We start with an antibody Fv modelled against a DUF6894 domain-containing protein from Rhizobium.

The target sequence: MPRFYFNVVSDTGTVVDPDGSELATIEDARREAVQDARALMSQAILSGKDISARKIYICDEQGSLLLIVPFADTIRSAD

The starting design: VH: EVQLVQSGAEVKKPGDSLKISCKGSGYTFTSHWIGWVRQKPGKGLEWMGIIYPRDSDTRYSPSSLGQVSISVDKSISTAYLQWSSLKASDTAMYYCARLPQRPTPRHAFWAFEYWGQGTLVTVSS VL: QSVLTQPPSVSAAPGQKVTISCSGSNSNIGRGAVSWYQQLPETAPKLLIYEDDFRASGIPDRFSGSKSGTSATLGITGLQTGDEADYYCGTYDVSSKSYVFGTGTKVTVL

Predicted structure:
Amino acid sequence: MPRFYFNVVSDTGTVVDPDGSELATIEDARREAVQDARALMSQAILSGKDISARKIYICDEQGSLLLIVPFADTIRSAD
Amino acid sequence: EVQLVQSGAEVKKPGDSLKISCKGSGYTFTSHWIGWVRQKPGKGLEWMGIIYPRDSDTRYSPSSLGQVSISVDKSISTAYLQWSSLKASDTAMYYCARLPQRPTPRHAFWAFEYWGQGTLVTVSS
Amino acid sequence: QSVLTQPPSVSAAPGQKVTISCSGSNSNIGRGAVSWYQQLPETAPKLLIYEDDFRASGIPDRFSGSKSGTSATLGITGLQTGDEADYYCGTYDVSSKSYVFGTGTKVTVL
Repeated sequence: MPRFYFNVVSDTGTVVDPDGSELATIEDARREAVQDARALMSQAILSGKDISARKIYICDEQGSLLLIVPFADTIRSAD
Repeated sequence: EVQLVQSGAEVKKPGDSLKISCKGSGYTFTSHWIGWVRQKPGKGLEWMGIIYPRDSDTRYSPSSLGQVSISVDKSISTAYLQWSSLKASDTAMYYCARLPQRPTPRHAFWAFEYWGQGTLVTVSS
Repeated sequence: QSVLTQPPSVSAAPGQKVTISCSGSNSNIGRGAVSWYQQLPETAPKLLIYEDDFRASGIPDRFSGSKSGTSATLGITGLQTGDEADYYCGTYDVSSKSYVFGTGTKVTVL
């Protein structure tokens, strides 16, 4: 199976995914990135922090960028 | 509340075996990576390894690989650090410490959030 | 093998500011989140700062963190005698696949 890397990009820099995950498709990787973004935002909100300006860069084993998942796009405003 | 309680101080001789423990409470033990950090007398902190209790996925520092064994018994929420043959250079304070909740440390957001009180291991002839 | 270099010591009078540098590389600070730890005499380390600049629970706002490129900085304002401790930076190093701590800085309050 392909291996995808989920790097978090912020204004202070990039935090890499050192191990990656074996997933069948890029769409599976996108869903994983959405879950990661929501989990990170949930933890940050509990600490009183807004990190919705961050993005996940989904990369392959060669480091090529395949997809960008902005944190803000993973949630919807209720009002 | 989250607590990590370590076993008591040990005085050993070179060649002895040893297994020290770290019992976690106040959280879901299987949902957090737990790691070991040593501090030799008068020196700084040195990471030794981490383990994920749910599946025993274990990662070692280069200096610890093949020198110690990290394990868990999840039925009693306890992590272990074990030597088969201690050396005088193993004299140190050993801390266990817990990472934030993730199934794996997918991103390099490692922070040791909670720490045990430490176990002093003295190895002398 | 990877080293996060800190000054061995810093000192200042009560009420003053100190800063502690942490110099790393693209394999660690440049690619991972930086944390800072305080170790008071004869105690276990305590998390101060995580993810470069977020304070851990219960940490007063006179402690601050920042990161630029491959270097990170801990700032302590309003220095108090209870701040005398060793301070360590820490981050994951991708080339060694290891978590690394800095060399440590002793803060002395004059």

Numbering runs sequentially along each chain rather than following an antibody scheme. The structures, and every verdict on whether binding rises, falls or holds, come from computation, not measurement.

The heavy-chain CDR-H3 loop lies across the target's strands and helix. Its Arg106 forms salt bridges with target Glu32 and Asp36, while its His107 and Phe109 cover target Phe6, Val8, Val15 and Leu40. Heavy-chain Arg59 pairs with Asp19 in a target loop. Light-chain Arg31 and Tyr92 rest against that same loop, and light-chain Glu51 pairs with target Arg54.

Each step is compared with the parent sequence, meaning the best design so far, and only improvements are carried forward.

## Step 1: Light-chain 51

Light-chain Glu51Arg decreases predicted affinity. The glutamate forms a salt bridge with target Arg54, so arginine probably turns attraction into repulsion, although the variant cannot be placed reliably.

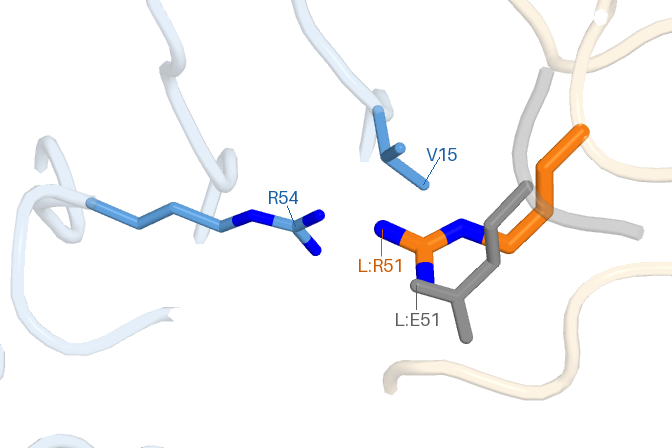
Light-chain Glu51Arg near target Val15 and Arg54, with the old side chain gray, the new one orange and target residues blue. Each close-up shows one of several predicted models, with close polar atoms joined by dashes; a bond that most other predictions lack is treated as absent in the text.

## Step 2: Heavy-chain 106, light-chain 30 and 54

With heavy-chain Arg106Tyr and light-chain Gly30Ala and Phe54Leu, predicted affinity decreases. Tyrosine cannot reproduce the arginine's salt bridges, and leucine offers less surface than phenylalanine to target Lys49 and Ile51. Either could matter, but the new geometry is uncertain.

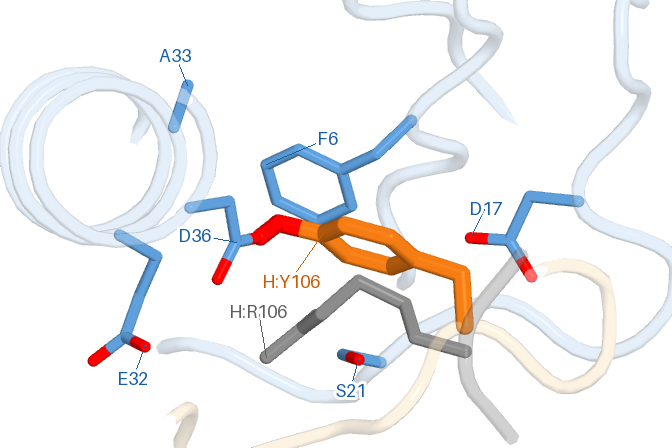
Heavy-chain Arg106Tyr near target Phe6, Glu32 and Asp36.

## Step 3: Light-chain 32

Light-chain Gly32Asn also decreases predicted affinity. This CDR-L1 glycine grazes target Thr14 and Val15. Asparagine may crowd that strand or strain the binder's loop; we have no dependable structure to tell us.

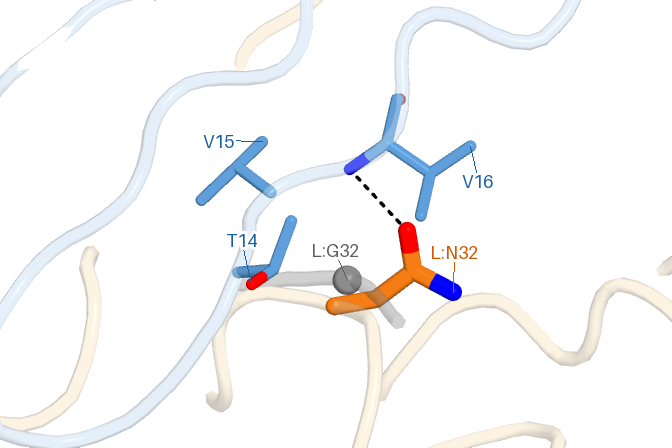
Light-chain Gly32Asn beside target Thr14, Val15 and Val16.

## Step 4: Heavy-chain 106

Now take heavy-chain Arg106Ile alone: predicted affinity decreases. Besides its salt bridges, the arginine hydrogen-bonds to target Ser21 and leans on target Phe6. The variant's placement is unclear, but a nonpolar side chain presumably forfeits all the polar contacts.

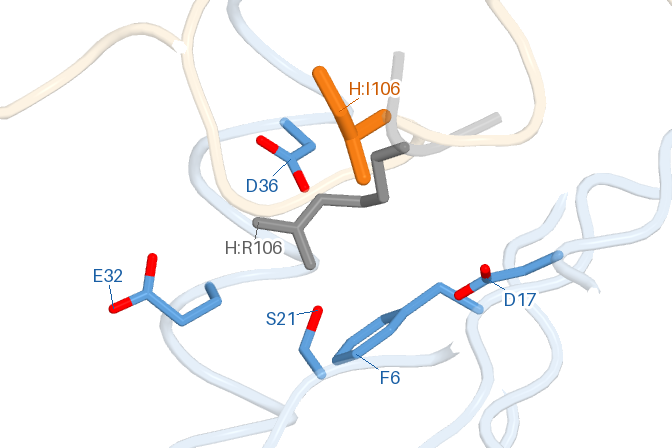
Heavy-chain Arg106Ile among target Ser21, Glu32 and Asp36.

## Step 5: Heavy-chain 106, light-chain 30 and 92

Heavy-chain Arg106Tyr returns with light-chain Gly30Ser and Tyr92Phe, and predicted affinity decreases. In the parent sequence, the glycine skims target Thr14 and the light-chain tyrosine rests on target Pro18. Losing the arginine is again a plausible cause, though no trustworthy pose emerges.

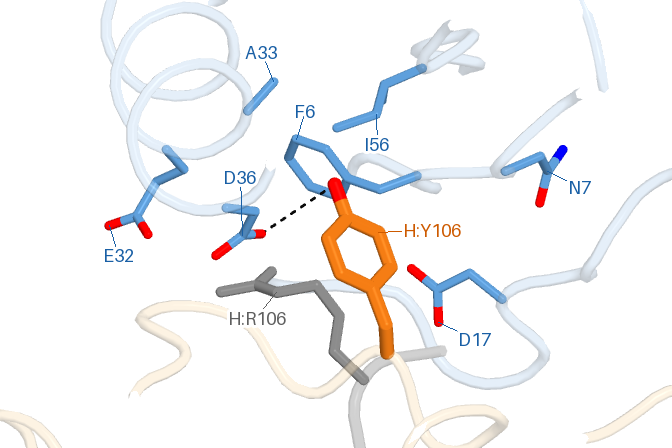
Heavy-chain Arg106Tyr with target Phe6, Asp17, Glu32 and Asp36.

## Step 6: Heavy-chain 106 and 109

Pairing heavy-chain Arg106Phe with Phe109Tyr decreases predicted affinity. The first removes a charge facing the target's acids; the second brings a hydroxyl to a position nestled against target Val8, Val15 and Leu40. Both look chemically mismatched, but the new contacts are unresolved.

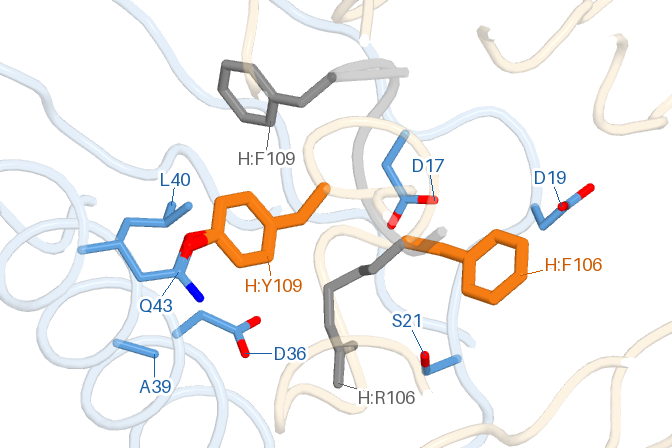
Heavy-chain Arg106Phe and Phe109Tyr near target Ser21, Asp36 and Leu40.

## Step 7: Heavy-chain 107

After heavy-chain His107Gly, predicted affinity decreases. The histidine hydrogen-bonds to the backbone of target Phe6 and fits against target Phe6, Val8 and Asp36. Glycine likely leaves a gap and loosens the loop, though the model settles on no clear arrangement.

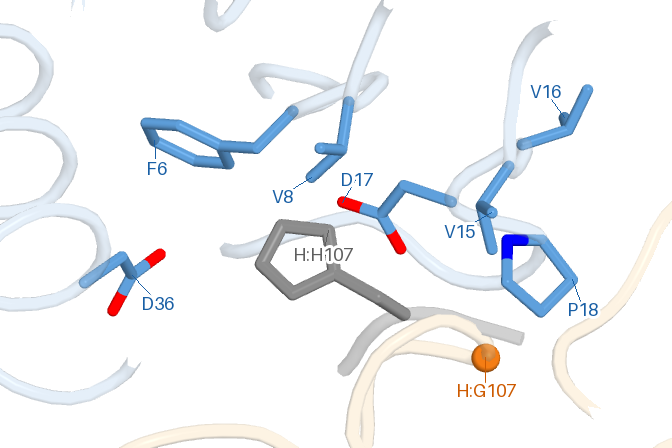
Heavy-chain His107Gly beside target Phe6, Val8 and Asp36.

## Step 8: Heavy-chain 106 and 109, light-chain 52

Heavy-chain Arg106Leu and Phe109Gln, together with light-chain Asp52Tyr, decrease predicted affinity. They put at risk the arginine's salt bridges, the phenylalanine's hydrophobic packing and the aspartate's hydrogen bond to target Thr12. The pose is uncertain, and we cannot apportion the loss.

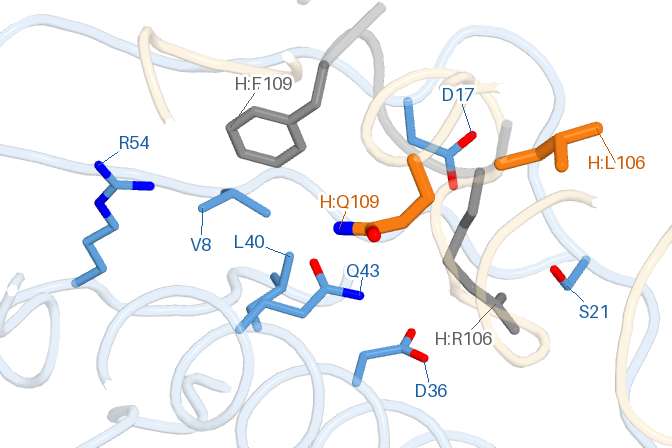
Heavy-chain Arg106Leu and Phe109Gln near target Val8, Asp36 and Leu40.

## Step 9: Heavy-chain 106, light-chain 52

When heavy-chain Arg106Asn joins light-chain Asp52Arg, predicted affinity decreases. Short, neutral asparagine seems a poor partner for target Glu32 and Asp36, and the new arginine may disrupt the bond to target Thr12. Again, no reliable structure confirms this.

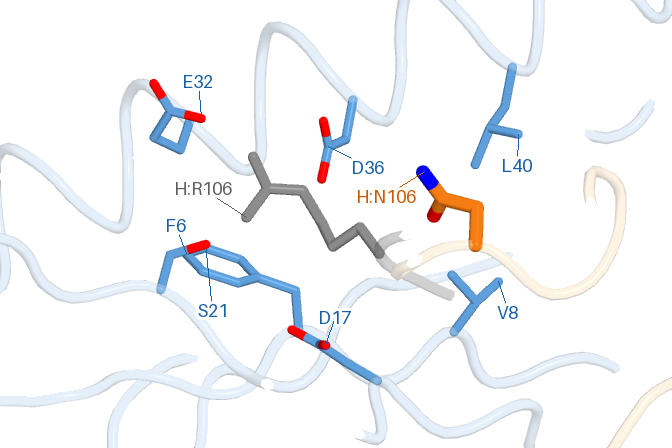
Heavy-chain Arg106Asn, laid onto the parent sequence's pose, near target Ser21, Glu32 and Asp36.

## Step 10: Light-chain 31

Light-chain Arg31Leu leaves predicted affinity essentially unchanged, so the parent sequence stays. This arginine lies against target Val16 without forming a salt bridge. Leucine may supply similar nonpolar contact, although its position is not established.

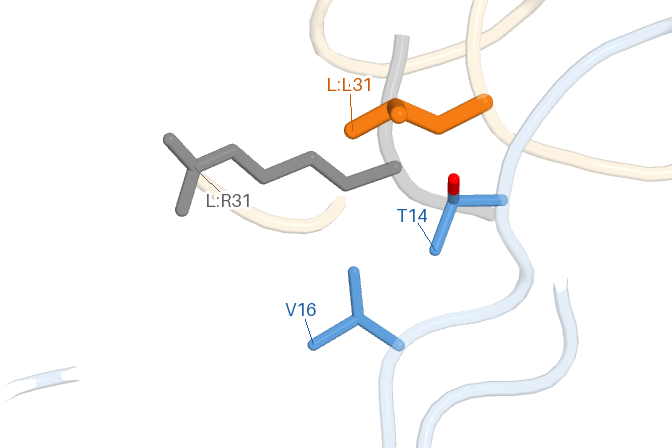
Light-chain Arg31Leu beside target Thr14 and Val16.

## Step 11: Light-chain 92

Light-chain Tyr92Arg greatly increases predicted affinity. Where the CDR-L3 tyrosine rests on target Pro18, arginine reaches target Asp19 and forms a salt bridge. This substitution comes alone, so the gain belongs to it, most likely through that charge pairing. It enters the parent sequence.

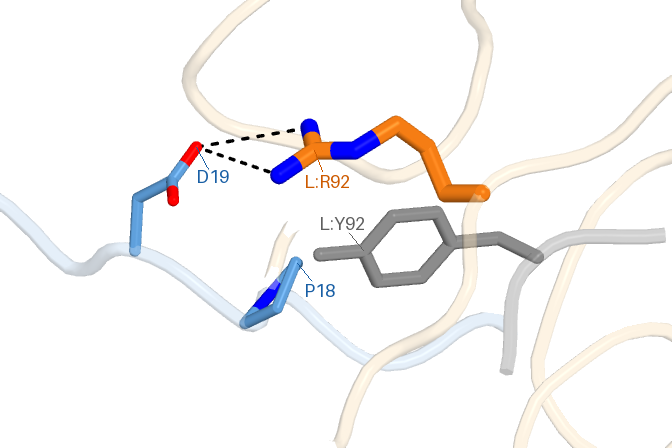
Light-chain Tyr92Arg beside target Pro18 and Asp19.

## Step 12: Heavy-chain 104 and 111, light-chain 31

With heavy-chain Thr104Phe and Ala111Tyr plus light-chain Arg31Gln, predicted affinity increases, and all three are kept. Neither old heavy-chain residue touches the target consistently. Now the phenylalanine lies on target Leu40 and Gln43, and the tyrosine hydrogen-bonds to that Gln43.

Light-chain Gln31 preserves the packing and backbone hydrogen bond with target Val16. Wider coverage of the helix may explain the gain, even though light-chain Glu51 loses its salt bridge in this model.

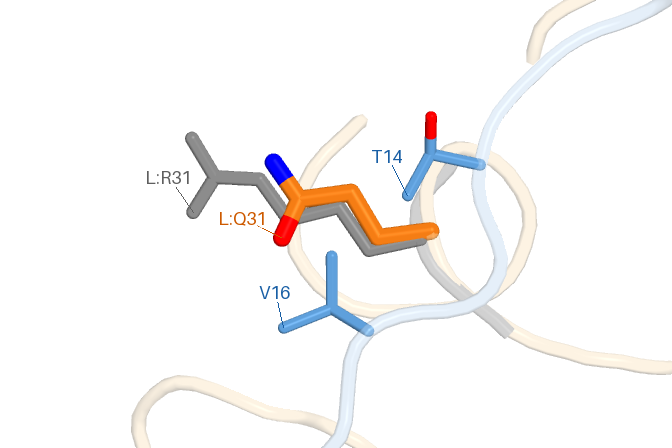
Light-chain Arg31Gln beside target Thr14 and Val16.

## Step 13: Heavy-chain 59 and 110, light-chain 53

Heavy-chain Arg59Lys and Trp110Ala, with light-chain Asp53Thr, sharply decrease predicted affinity. Lysine keeps the arginine's charge but loses its salt bridge to target Asp19, and the tryptophan's glancing contact there disappears. Threonine gives up the aspartate's salt bridge to target Lys49. These losses plausibly outweigh gains elsewhere, including the restored pairing of light-chain Glu51.

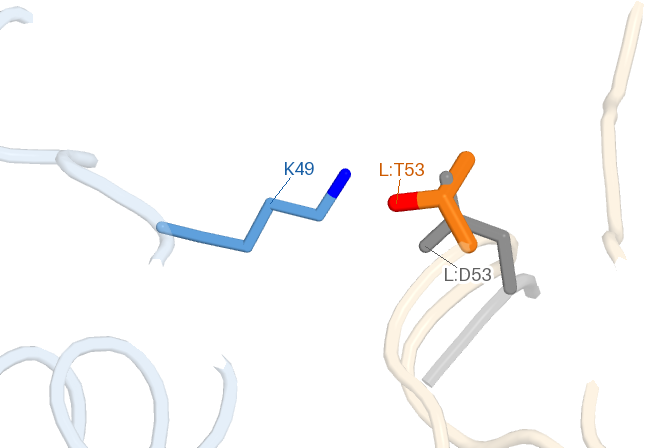
Light-chain Asp53Thr beside target Lys49.

## Step 14: Heavy-chain 108, light-chain 31

Combine heavy-chain Ala108Gly with light-chain Gln31Leu, and predicted affinity increases greatly. Both join the parent sequence. Their own contacts explain little: glycine still brushes target Val15 and Val16, and leucine holds target Val16 as glutamine does.

Nearby, however, heavy-chain His107 gains contact with target Leu40, and light-chain Ala33 with target Val15. Perhaps the loops settle closer, but neither substitution can be credited alone.

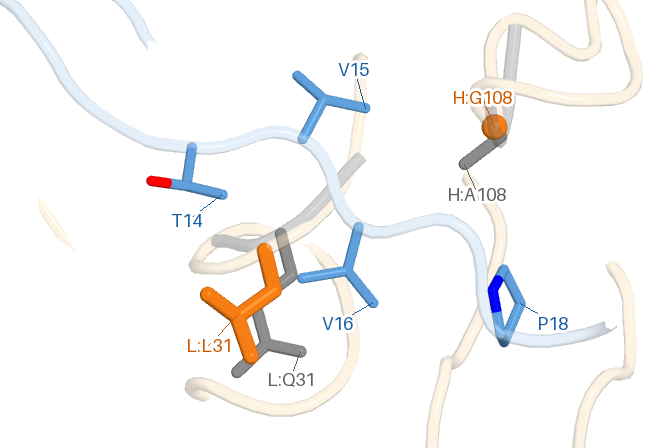
Light-chain Gln31Leu and heavy-chain Ala108Gly near target Val15, Val16 and Pro18.

## Step 15: Heavy-chain 103 and 104

Heavy-chain Pro103Asn and Phe104Tyr together decrease predicted affinity. Asparagine adds a hydrogen bond to target Asp36 but loses proline's contact with target Leu40, which heavy-chain His107 also releases. Tyrosine keeps phenylalanine's partners. The new bond apparently does not repay the lost hydrophobic packing.

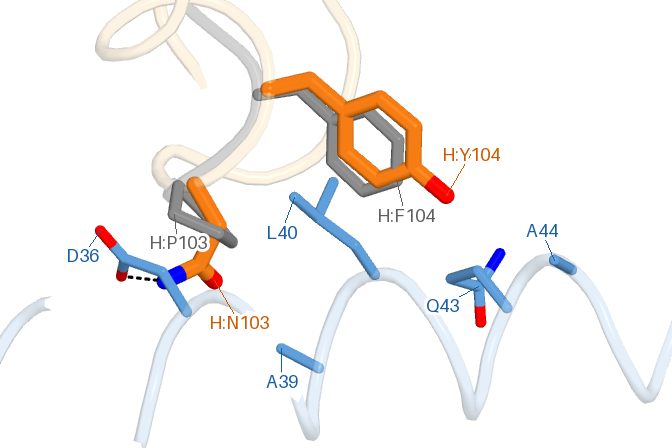
Heavy-chain Pro103Asn and Phe104Tyr along target Asp36, Ala39, Leu40 and Gln43.

## Step 16: Heavy-chain 108

Heavy-chain Gly108Leu brings a large decrease in predicted affinity. Leucine touches more than glycine does, reaching target Val8, Val15, Val16 and Asp17. Yet heavy-chain Pro103 and Phe104 both lose target Leu40, suggesting that the added bulk levers the loop off the helix.

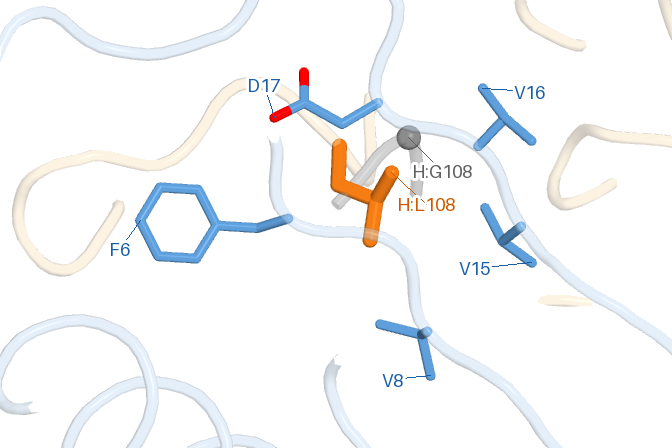
Heavy-chain Gly108Leu among target Val8, Val15, Val16 and Asp17.

## Step 17: Heavy-chain 106, light-chain 32 and 54

With heavy-chain Arg106Lys and light-chain Gly32Ala and Phe54Arg, predicted affinity decreases steeply. Lysine loses the bridges to target Glu32 and Asp36, which heavy-chain Arg102 takes over, and sits near target Arg3. The new light-chain arginine faces target Lys49 and Arg54, replacing a ring that packs against the former. Alanine, like glycine, only grazes target Val15. Repulsion and reduced packing on the helix probably both contribute.

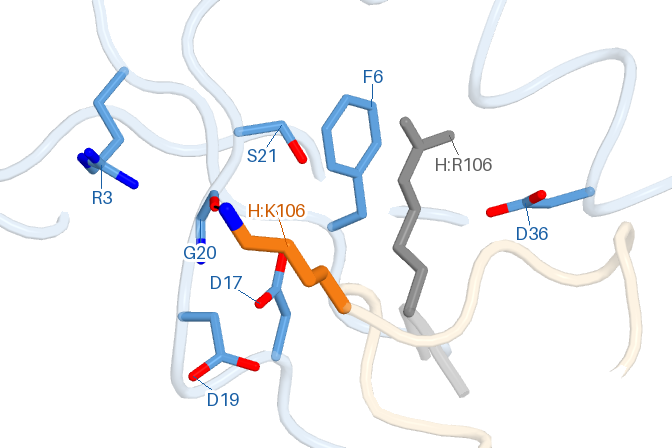
Heavy-chain Arg106Lys near target Arg3, Asp19, Ser21 and Asp36.

## Step 18: Light-chain 53, 92 and 94

Light-chain Asp53Pro, Arg92Phe and Val94Thr greatly decrease predicted affinity. Proline and phenylalanine give up the salt bridges to target Lys49 and Asp19 respectively, although the ring still touches target Pro18. Threonine loses valine's hold on target Val16 and Pro18. Any of these losses could contribute.

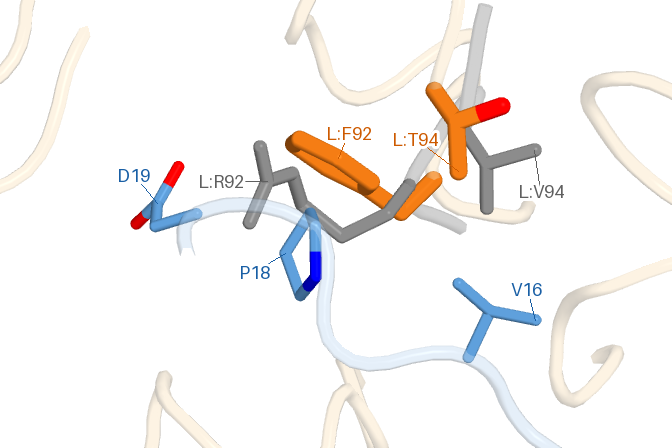
Light-chain Arg92Phe and Val94Thr beside target Val16, Pro18 and Asp19.

## The resulting design

The best design is that of step 14, with predicted affinity far above the start. It carries heavy-chain Thr104Phe, Ala108Gly and Ala111Tyr, and light-chain Arg31Leu and Tyr92Arg.

Its sequence: VH: EVQLVQSGAEVKKPGDSLKISCKGSGYTFTSHWIGWVRQKPGKGLEWMGIIYPRDSDTRYSPSSLGQVSISVDKSISTAYLQWSSLKASDTAMYYCARLPQRPFPRHGFWYFEYWGQGTLVTVSS VL: QSVLTQPPSVSAAPGQKVTISCSGSNSNIGLGAVSWYQQLPETAPKLLIYEDDFRASGIPDRFSGSKSGTSATLGITGLQTGDEADYYCGTRDVSSKSYVFGTGTKVTVL

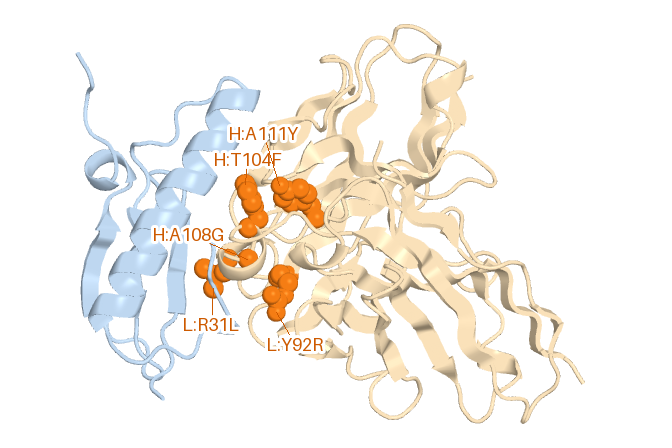
The whole final complex, with the target pale blue, the binder pale orange and side chains that differ from the start as orange spheres.

So what does this target want? The predictions favor arginine at heavy-chain 106, facing target Glu32 and Asp36, and at heavy-chain 59 and light-chain 92, facing target Asp19. They favor acids at light-chain 51 and 53, opposite target Arg54 and Lys49, with neutral light-chain Phe54 alongside.

Between those charges, they favor close packing: heavy-chain Pro103, Phe104, His107 and Phe109 around target Leu40, with the histidine also hydrogen-bonding, and light-chain Leu31 and Val94 on target Val16. Light-chain 31 appears tolerant, perhaps because its hydrogen bond uses the backbone.

The predictions discourage bulk at heavy-chain 108 and light-chain 32, and positive charge near the target's basic residues. From combined substitutions, and so less certainly, they also discourage polar groups in the hydrophobic patch and lysine in place of a salt-bridging arginine.